Q: The target is an XRE family transcriptional regulator from the Terrabacteria group: MAGKPQAEKAVERFPELGCFAVAVRRIVYEKGMTLDNAIKKSGISKSAWFAGMAGSGGKPSRLPSLASFFAIADGLGITPEELIAAMRKEAEVREKSNGERAENDE

The starting antibody Fv, numbered sequentially along each chain, is: VH: QVQLVQSGAEVKKPGASVKVSCKASGYYIGTSTLHWVRQAPGQGLEWMGRIRPSDGDTKYAPRLQDRVTMTRDTSTSTVYMELSSLRSEDTAVYYCARSVNPTRGFRYWGQGTTVTVSS VL: DVVMTQSPLSLPVTLGQPASISCKSSQSLVDKKGKNYLNWFQQRPGQSPRRLIYEGSKRSSGVPDRFSGSGSGTDFTLKISRVEAEDVGVYYCMQTFKRTLTFGQGTRLEIK

Computed backbone of the complex, before any changes:
């Protein structure tokens, strides 16, 4: 059964994968889009759109398929490369926040 | 495959400096913090410090902070640890290790770099 | 600095028997969400350390299920249910709760 354990393993290797949902939400917010319009433009179902975004706090229960990833980028009006860059930026922010949280507990 | 490949063994005289490299491959280096840990012969592990490659931020162990400098070169996905004013007590194996989250420790380790300080 | 104290420092064990290693910290390592910032490493002779346990009790990928971690706050235990010859090495606990990371002294496990 593929799912949450495989997604968790992948995110440990590639932390930016755990930032997919937050990157998408940030782009929607920054572009002033509605989520419904982004989904409509993507041409995939709501179910497919949210498949890679399940699990809060950056712990997805599943990862998007490659096809869904491309469709989501299109729905956001960006290239797949730009979506990857946004995910990496979110991962850098998360790493700083994780480090500051530990240091601040002193 | 995530890999951390370190530079080769070094032999140094007391008072010199050593700079050990750790090249990261198989992931985007900005997603994690790299730590340096050393181990003198027959002794335990000693944390030396860490560097966050995305912005170059560093934190050093208080015992070493006057002598250690950590830097990075993101274009080559490499971090460096430099230890100055070497003493015989600095003879050790030096490891780099990757941390992606403080609660998860160090999943990936370099192969180690032996530094020998002798007159 | 958080002081990490392991016991015993030397642990001779008969093959097939259980082993238990204690790690105590001078300060609590648990956060408000109940996460423990405590890790266990195994170092086989001549090798780099290997992560066994993170968050006090979670087994790293590829680590046999005969290894388990337990405890919270200041008291942590690593258990090996049935020691095998390949388990020979030194075991370290490490805390990541504070900015300055610290290791325990290490526990050398040997087959007697």
């Amino acid at each position: 059964m593929a799912g949450k354990p495989q997604a968790e393993k992948a995110v440990e290797r590639f932390p930016e994968l755990g930032c997919f949902a937050v990157a998408v939400r940030r782009i929607v917010y920054e572009k002033g889009m509605t989520l419904d319009n982004a989904i409509k433009k993507s041409g995939i179902s709501k179910s497919a759109w949210f498949a890679g975004m399940a699990g809060s706090g950056g712990k997805p229960s599943r990862l998007p398929s490659l096809a869904s990833f491309f469709a989501i980028a299109d729905g956001l009006g960006i290239t797949p490369e730009e979506l990857i860059a946004a995910m990496r930026k979110e991962a850098e922010v998360r790493e700083k926040s994780n480090g500051e949280r530990a240091e601040n507990d002193e | 495959q995530v890999q951390l490949v370190q530079s080769g063994a070094e032999v140094k005289k007391p008072g010199a400096s050593v700079k050990v490299s750790c090249k990261a491959s198989g992931y985007y280096i900005g997603t994690s913090t790299l730590h340096w840990v050393r181990q003198a012969p027959g002794q335990g592990l000693e944390w030396m410090g860490r560097i966050r490659p995305s912005d170059g931020d560093t934190k050093y162990a208080p015992r070493l902070q006057d002598r250690v400098t950590m830097t990075r070169d993101t274009s080559t996905s490499t971090v460096y640890m430099e230890l100055s004013s070497l003493r015989s007590e600095d003879t050790a194996v030096y490891y780099c290790a990757r941390s992606v989250n403080p609660t998860r420790g160090f999943r990936y380790w370099g192969q180690g770099t032996t530094v020998t300080v002798s007159s | 600095d958080v002081v990490m104290t392991q016991s015993p420092l030397s642990l001779p064990v008969t093959l097939g028997q259980p082993a238990s290693i204690s790690c105590k910290s001078s300060q609590s390592l648990v956060d408000k969400k109940g996460k423990n910032y405590l890790n266990w490493f195994q170092q086989r002779p001549g090798q780099s350390p290997r992560r066994l346990i993170y968050e006090g009790s979670k087994r790293s990928s590829g680590v046999p299920d005969r290894f388990s971690g337990s405890g919270s706050g200041t008291d942590f235990t690593l258990k090996i249910s049935r020691v095998e010859a390949e388990d020979v090495g030194v075991y370290y606990c490490m805390q990541t709760f504070k900015r300055t990371l610290t290791f325990g002294q290490g526990t050398r496990l040997e087959i007697k």

A: All structures and binding changes discussed here are computational predictions, not experimental observations.

Q: What does heavy-chain R50K do? Arg50 only grazes target Glu103.

A: It is predicted to be neutral, so the starting design remains the incumbent, the design to beat. The lysine makes no steady target contact, and heavy-chain Asp55 stops packing against target Lys96. Arg50 probably contributes little directly.

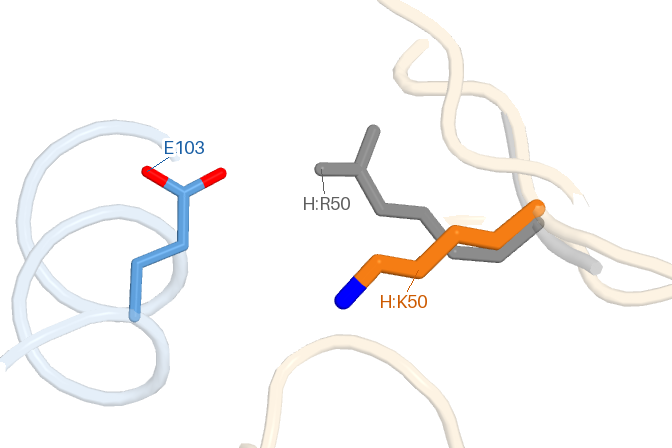
Heavy-chain R50K is shown near target Glu103, with the old side chain gray, the new one orange and the target residue blue. Only one of the repeated predictions is pictured each time, with dashes for its possible hydrogen bonds; the text counts only contacts that most of the models share.

Q: What about heavy-chain Y28D with light-chain D31Y? Tyr28 lies against target Arg88 and Glu92, hydrogen-bonding to the latter, while Asp31 has no stable contact.

A: Predicted binding is much weaker, and the pair is dropped. No reliable bound structure emerges. Losing the aromatic ring may be responsible, but this variant cannot separate the two mutations.

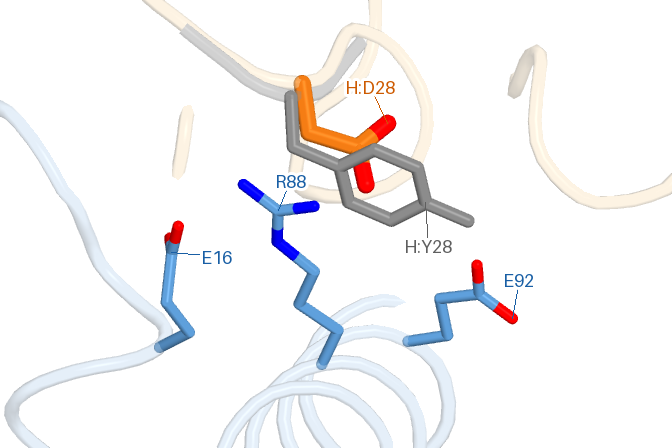
Heavy-chain Y28D is overlaid on the earlier pose, with target Glu16, Arg88 and Glu92.

Q: How does heavy-chain R98I fare with light-chain R99Y? Arg98 hydrogen-bonds to the backbone of target Arg13, and Arg99 rests against target Glu103.

A: The calculation strongly disfavors the pair, so the incumbent stays. The variant cannot be placed with confidence. An isoleucine side chain cannot donate that hydrogen bond, though either mutation could be at fault.

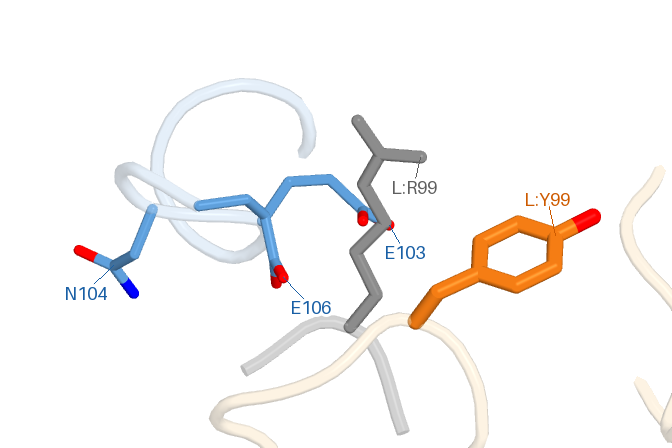
Light-chain R99Y appears with target Glu103, Asn104 and Glu106.

Q: And heavy-chain T31V with D55E? Thr31 touches target Pro15, Glu16 and Ala91, and Asp55 forms a salt bridge with target Lys96.

A: Together they are expected to reduce affinity greatly, and neither is kept. Both look conservative, one exchanging a hydroxyl for a methyl and the other lengthening an acid. Without a dependable pose, the cause is unresolved.

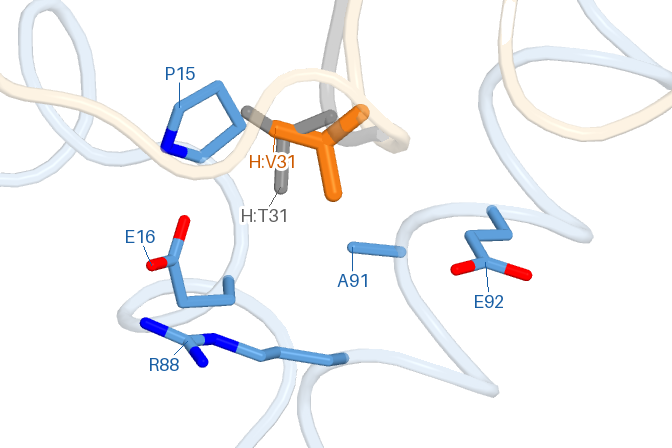
Heavy-chain T31V is shown among target Pro15, Glu16, Arg88, Ala91 and Glu92.

Q: Heavy-chain Thr33 hydrogen-bonds to target Glu95 through both backbone and side chain. What happens with T33K?

A: Predicted binding is about the same, and threonine stays. The lysine forms a salt bridge with target Glu95, while heavy-chain Val100 loses its packing on target Pro15, among other shifts. One polar interaction seems to substitute for another.

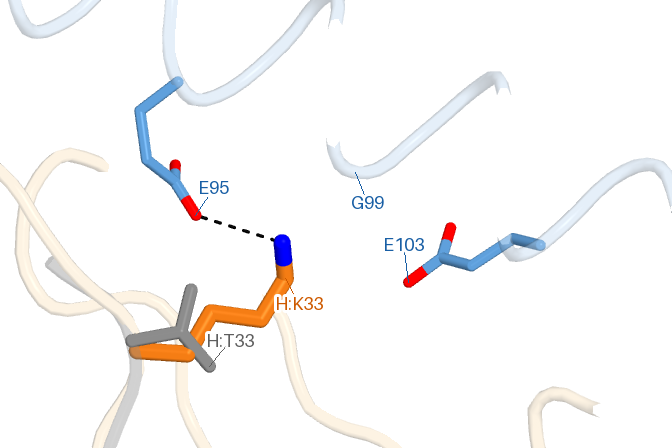
Heavy-chain T33K appears with target Glu95, Gly99 and Glu103.

Q: Light-chain Lys98 hydrogen-bonds to the backbone of target Asp105 and touches Glu106. What does K98P do?

A: It is predicted to be deleterious and is discarded. The bound arrangement is uncertain, but proline removes a positive charge beside the target's acidic tail and may also distort CDR-L3.

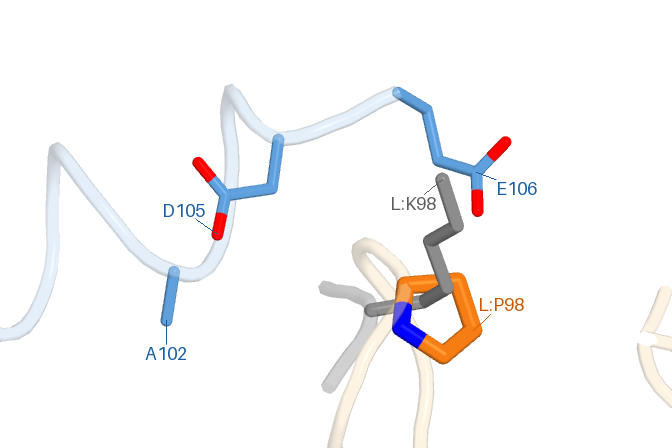
Light-chain K98P is shown with target Ala102, Asp105 and Glu106.

Q: What about heavy-chain D55Q with R104E? Asp55 pairs with target Lys96, while Arg104 sits near the like charge of target Lys59.

A: The pair is predicted to diminish binding, leaving the incumbent in place. There is no trustworthy pose to inspect. Losing the salt bridge might outweigh any relief of repulsion, but neither mutation is tested alone.

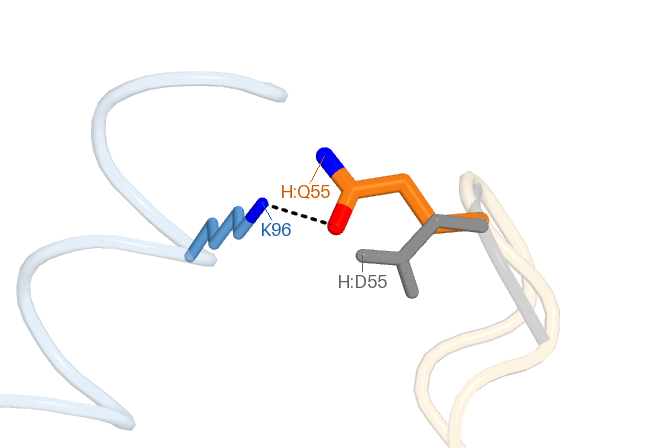
Heavy-chain D55Q appears beside target Lys96.

Q: How does heavy-chain Y28N fare alone, replacing the ring that lies against target Arg88 and Glu92?

A: Predicted binding is far weaker, so tyrosine stays. Although the new contacts cannot be modelled reliably, this variant isolates the position. A short polar side chain apparently cannot replace the ring's broad packing surface, which also fits the variant containing Y28D.

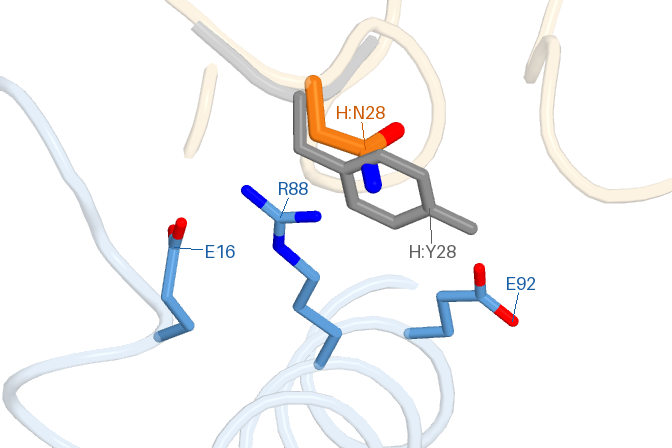
Heavy-chain Y28N is overlaid on the earlier pose, with target Glu16, Arg88 and Glu92.

Q: And heavy-chain R52K with S54G? Arg52 packs against target Glu95 and Lys96, and Ser54 against target Glu92.

A: This variant is strongly disfavored by the calculation and set aside, with no convincing pose. Lysine keeps the charge but lacks the flat guanidinium group, and glycine removes a side chain. Either could loosen the fit of CDR-H2 against the target helix.

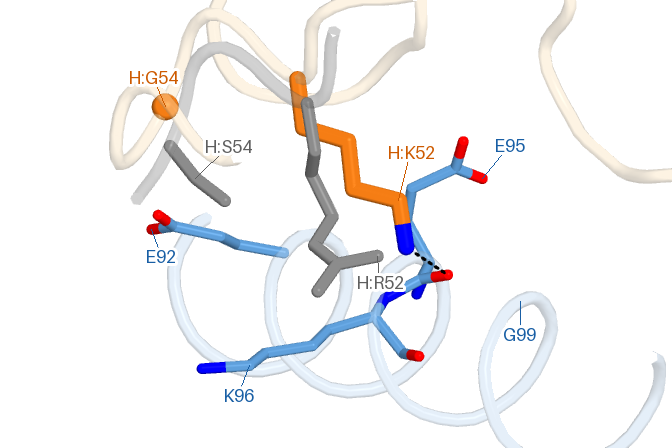
Heavy-chain R52K and S54G are shown with target Glu92, Glu95, Lys96 and Gly99.

Q: Heavy-chain Ser99 scarcely reaches target Glu95. What does S99N change?

A: It is expected to leave affinity about level and is not adopted. The asparagine has no lasting target contact. Target Glu95 loses its hydrogen bonds with heavy-chain Thr33 but gains a salt bridge with heavy-chain Arg52, perhaps an even trade.

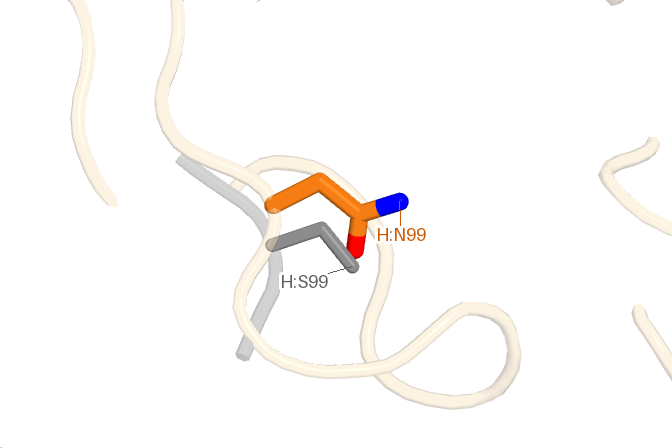
Heavy-chain S99N is shown with no target residue close enough to draw.

Q: What about light-chain T96A, where the threonine just brushes target Ala102?

A: The calculation neither favors nor disfavors it, and the incumbent holds. Alanine makes no steady contact, suggesting that this marginal touch matters little.

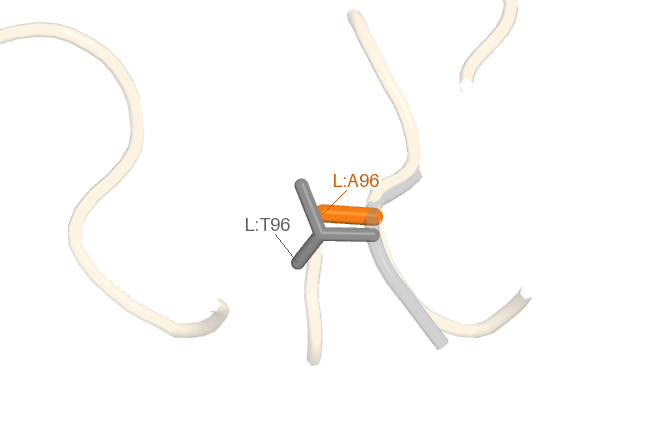
Light-chain T96A appears without any target residue near enough to include.

Q: Heavy-chain Asn101 makes only glancing contact with target Asn98. How does N101Y do?

A: It is predicted to boost binding, and this variant becomes the incumbent. The tyrosine packs against target Val11, Lys59 and Arg94, and heavy-chain Arg98 gains a hydrogen bond to the backbone of target Glu12. The larger ring probably reaches nonpolar surface, including the carbon stems of the basic residues, that asparagine leaves uncovered.

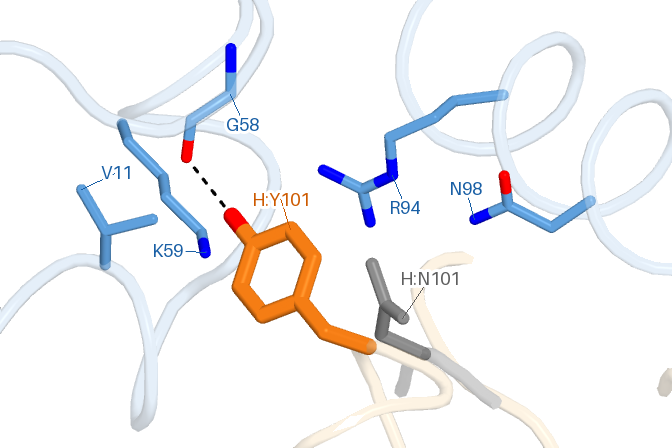
Heavy-chain N101Y is shown with target Val11, Gly58, Lys59, Arg94 and Asn98.

Q: Light-chain Arg99 now hydrogen-bonds to the backbone of target Arg101 and holds target Glu103 through packing, a hydrogen bond and a salt bridge. What does R99A do?

A: It is predicted to be neutral, and arginine is retained. Alanine hardly reaches target Glu103, so the contacts do not explain the result. Interactions near the target's possibly mobile end may be worth less than they appear.

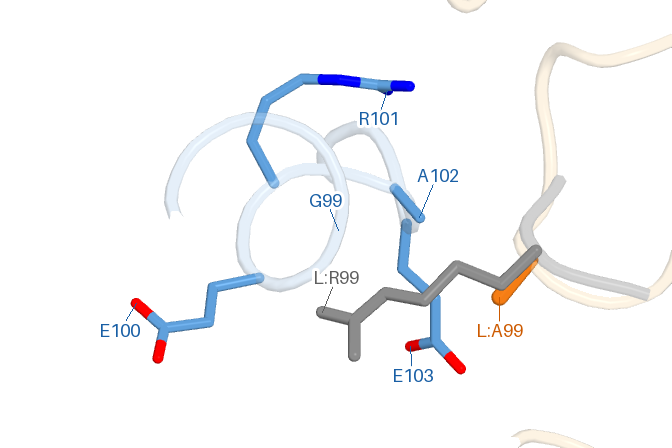
Light-chain R99A appears with target Gly99, Glu100, Arg101, Ala102 and Glu103.

Q: And heavy-chain S99D? In the incumbent, Ser99 has no consistent target contact.

A: Predicted binding is weaker, so serine stays. The aspartate grazes target Glu95, and heavy-chain Arg98 loses its bond to the backbone of target Glu12. Since asparagine is tolerated in the starting design, the likely problem is negative charge near an acidic surface.

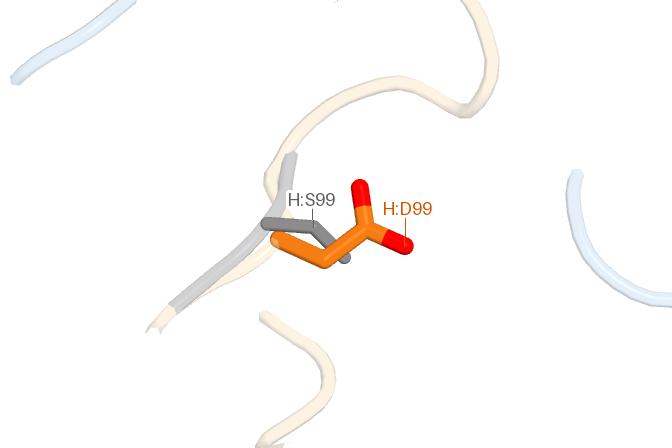
Heavy-chain S99D is shown with no target residue within drawing range.

Q: What about heavy-chain G30K with V100N? Gly30 lightly touches target Glu92 and Glu95, and Val100 rests on target Pro15.

A: The pair is expected to enhance affinity, and both join N101Y in the incumbent. Lys30 packs against target Glu92 and Asn100 keeps the contact with target Pro15, although heavy-chain Tyr101 leaves target Val11. Lysine plausibly suits this acidic patch, but the credit cannot be assigned to either mutation.

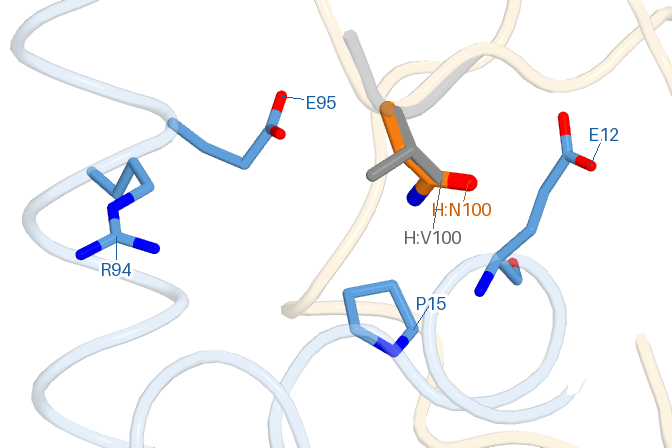
Heavy-chain V100N appears with target Glu12, Pro15, Arg94 and Glu95.

Q: Heavy-chain Arg98 hydrogen-bonds to the backbone of target Glu12 and Arg13. What happens with R98L?

A: It is disfavored by the calculation and not kept. Leucine has no stable target contact, and heavy-chain Arg104 loses a salt bridge with target Glu12. New contacts elsewhere, such as heavy-chain Tyr27 on target Pro15, apparently fail to compensate. The position seems to need a long hydrogen-bond donor, consistent with the variant containing R98I.

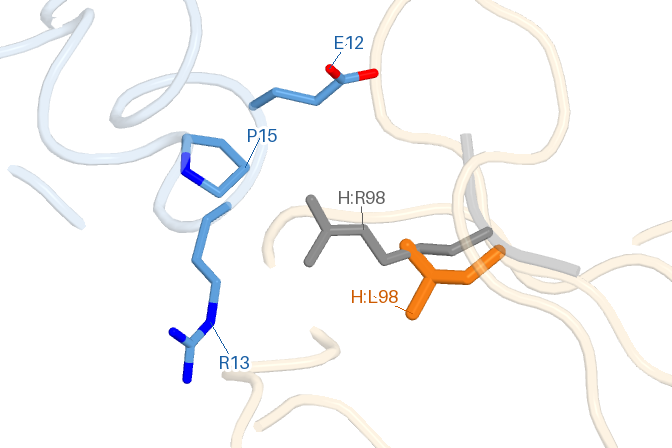
Heavy-chain R98L is shown with target Glu12, Arg13 and Pro15.

Q: Heavy-chain Pro102 lies against target Asn98 and Arg101. How does P102W fare?

A: It is predicted to be beneficial and is carried forward. Tryptophan contacts target Val11, Pro15, Gly18, Gly58, Lys59, Pro60 and Arg94, and hydrogen-bonds to the backbone of Pro15. Nearby, heavy-chain Asn100 and Thr103 gain hydrogen bonds to target Glu12, and heavy-chain Tyr101 gains one to target Glu95. The indole probably fills a largely nonpolar hollow between the helices and a loop, helping CDR-H3 settle.

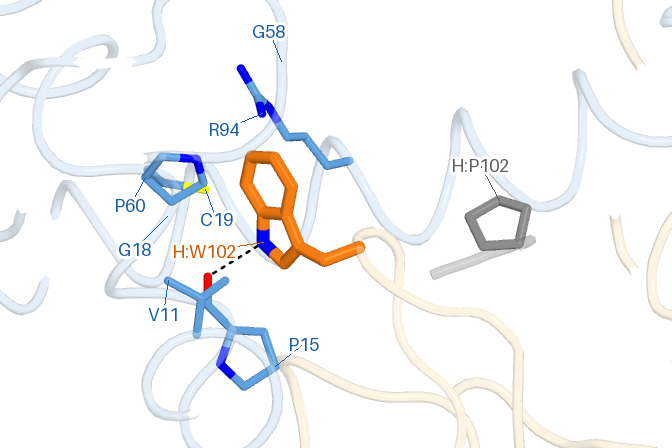
Heavy-chain P102W is shown with the old binder laid onto the new pose, among target Val11, Pro15, Gly18, Cys19, Gly58, Pro60 and Arg94.

Q: And heavy-chain T103H with light-chain R99K? Thr103 touches and hydrogen-bonds to target Glu12. Arg99 bonds to the backbone of target Gly99 and Glu100, packs against Glu100 and forms a salt bridge with Glu103.

A: Predicted binding is essentially unchanged, and neither is adopted. Histidine lies against target Glu8 and Glu12, and lysine against target Ala102 and Glu103. The new packing may offset the lost polar bonds, or those bonds may contribute little.

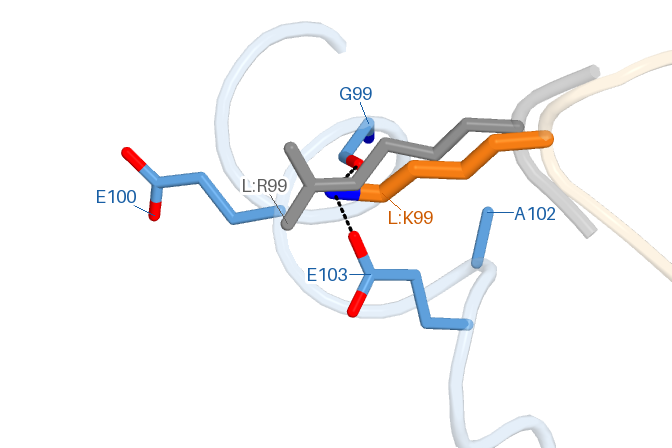
Light-chain R99K appears with target Gly99, Glu100, Ala102 and Glu103.

Q: Which design is best overall?

A: It is the incumbent carrying heavy-chain G30K, V100N, N101Y and P102W. Its predicted binding is much stronger than that of the starting design, with moderate confidence in the modelled interface. Its sequence is: VH: QVQLVQSGAEVKKPGASVKVSCKASGYYIKTSTLHWVRQAPGQGLEWMGRIRPSDGDTKYAPRLQDRVTMTRDTSTSTVYMELSSLRSEDTAVYYCARSNYWTRGFRYWGQGTTVTVSS VL: DVVMTQSPLSLPVTLGQPASISCKSSQSLVDKKGKNYLNWFQQRPGQSPRRLIYEGSKRSSGVPDRFSGSGSGTDFTLKISRVEAEDVGVYYCMQTFKRTLTFGQGTRLEIK

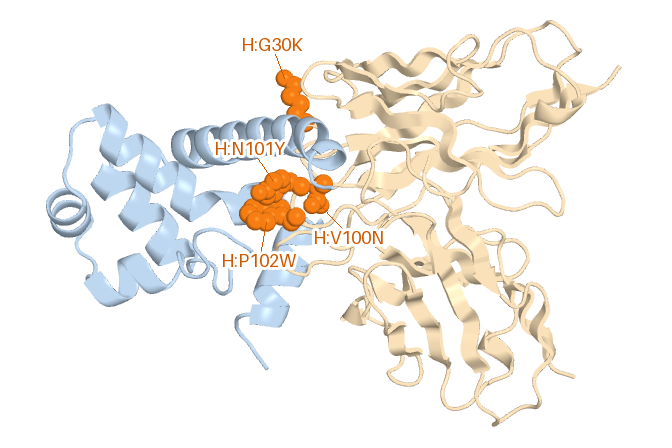
The whole final complex shows the target in pale blue, the binder in pale orange and the side chains that differ from the start as orange spheres.

Q: What does this target want from a binder?

A: The predictions favor an interface carried mainly by the heavy chain, with large aromatic residues in CDR-H3. Heavy-chain Trp102 sits among target Val11, Pro15 and the Gly58 to Pro60 loop, and heavy-chain Tyr101 lies against target Arg94 and Asn98. They also favor keeping the ring of heavy-chain Tyr28 against target Arg88, and the hydrogen-bond donors of heavy-chain Arg98 at the backbone of target Glu12 and Arg13.

Around target Glu92 and Glu95, the favored design offers polar or basic side chains: heavy-chain Lys30, Thr33, Arg52 and Ser54. Support for heavy-chain Lys30 and Asn100 comes only as a pair, as does that for keeping Arg52 with Ser54, and Thr31 with Asp55. Light-chain position 99 appears tolerant despite its many contacts.

In the heavy chain, the calculations argue against short polar residues at 28, aliphatic residues at 98 and aspartate at 99. In the light chain, they argue against replacing Lys98 with proline beside the target's acidic tail.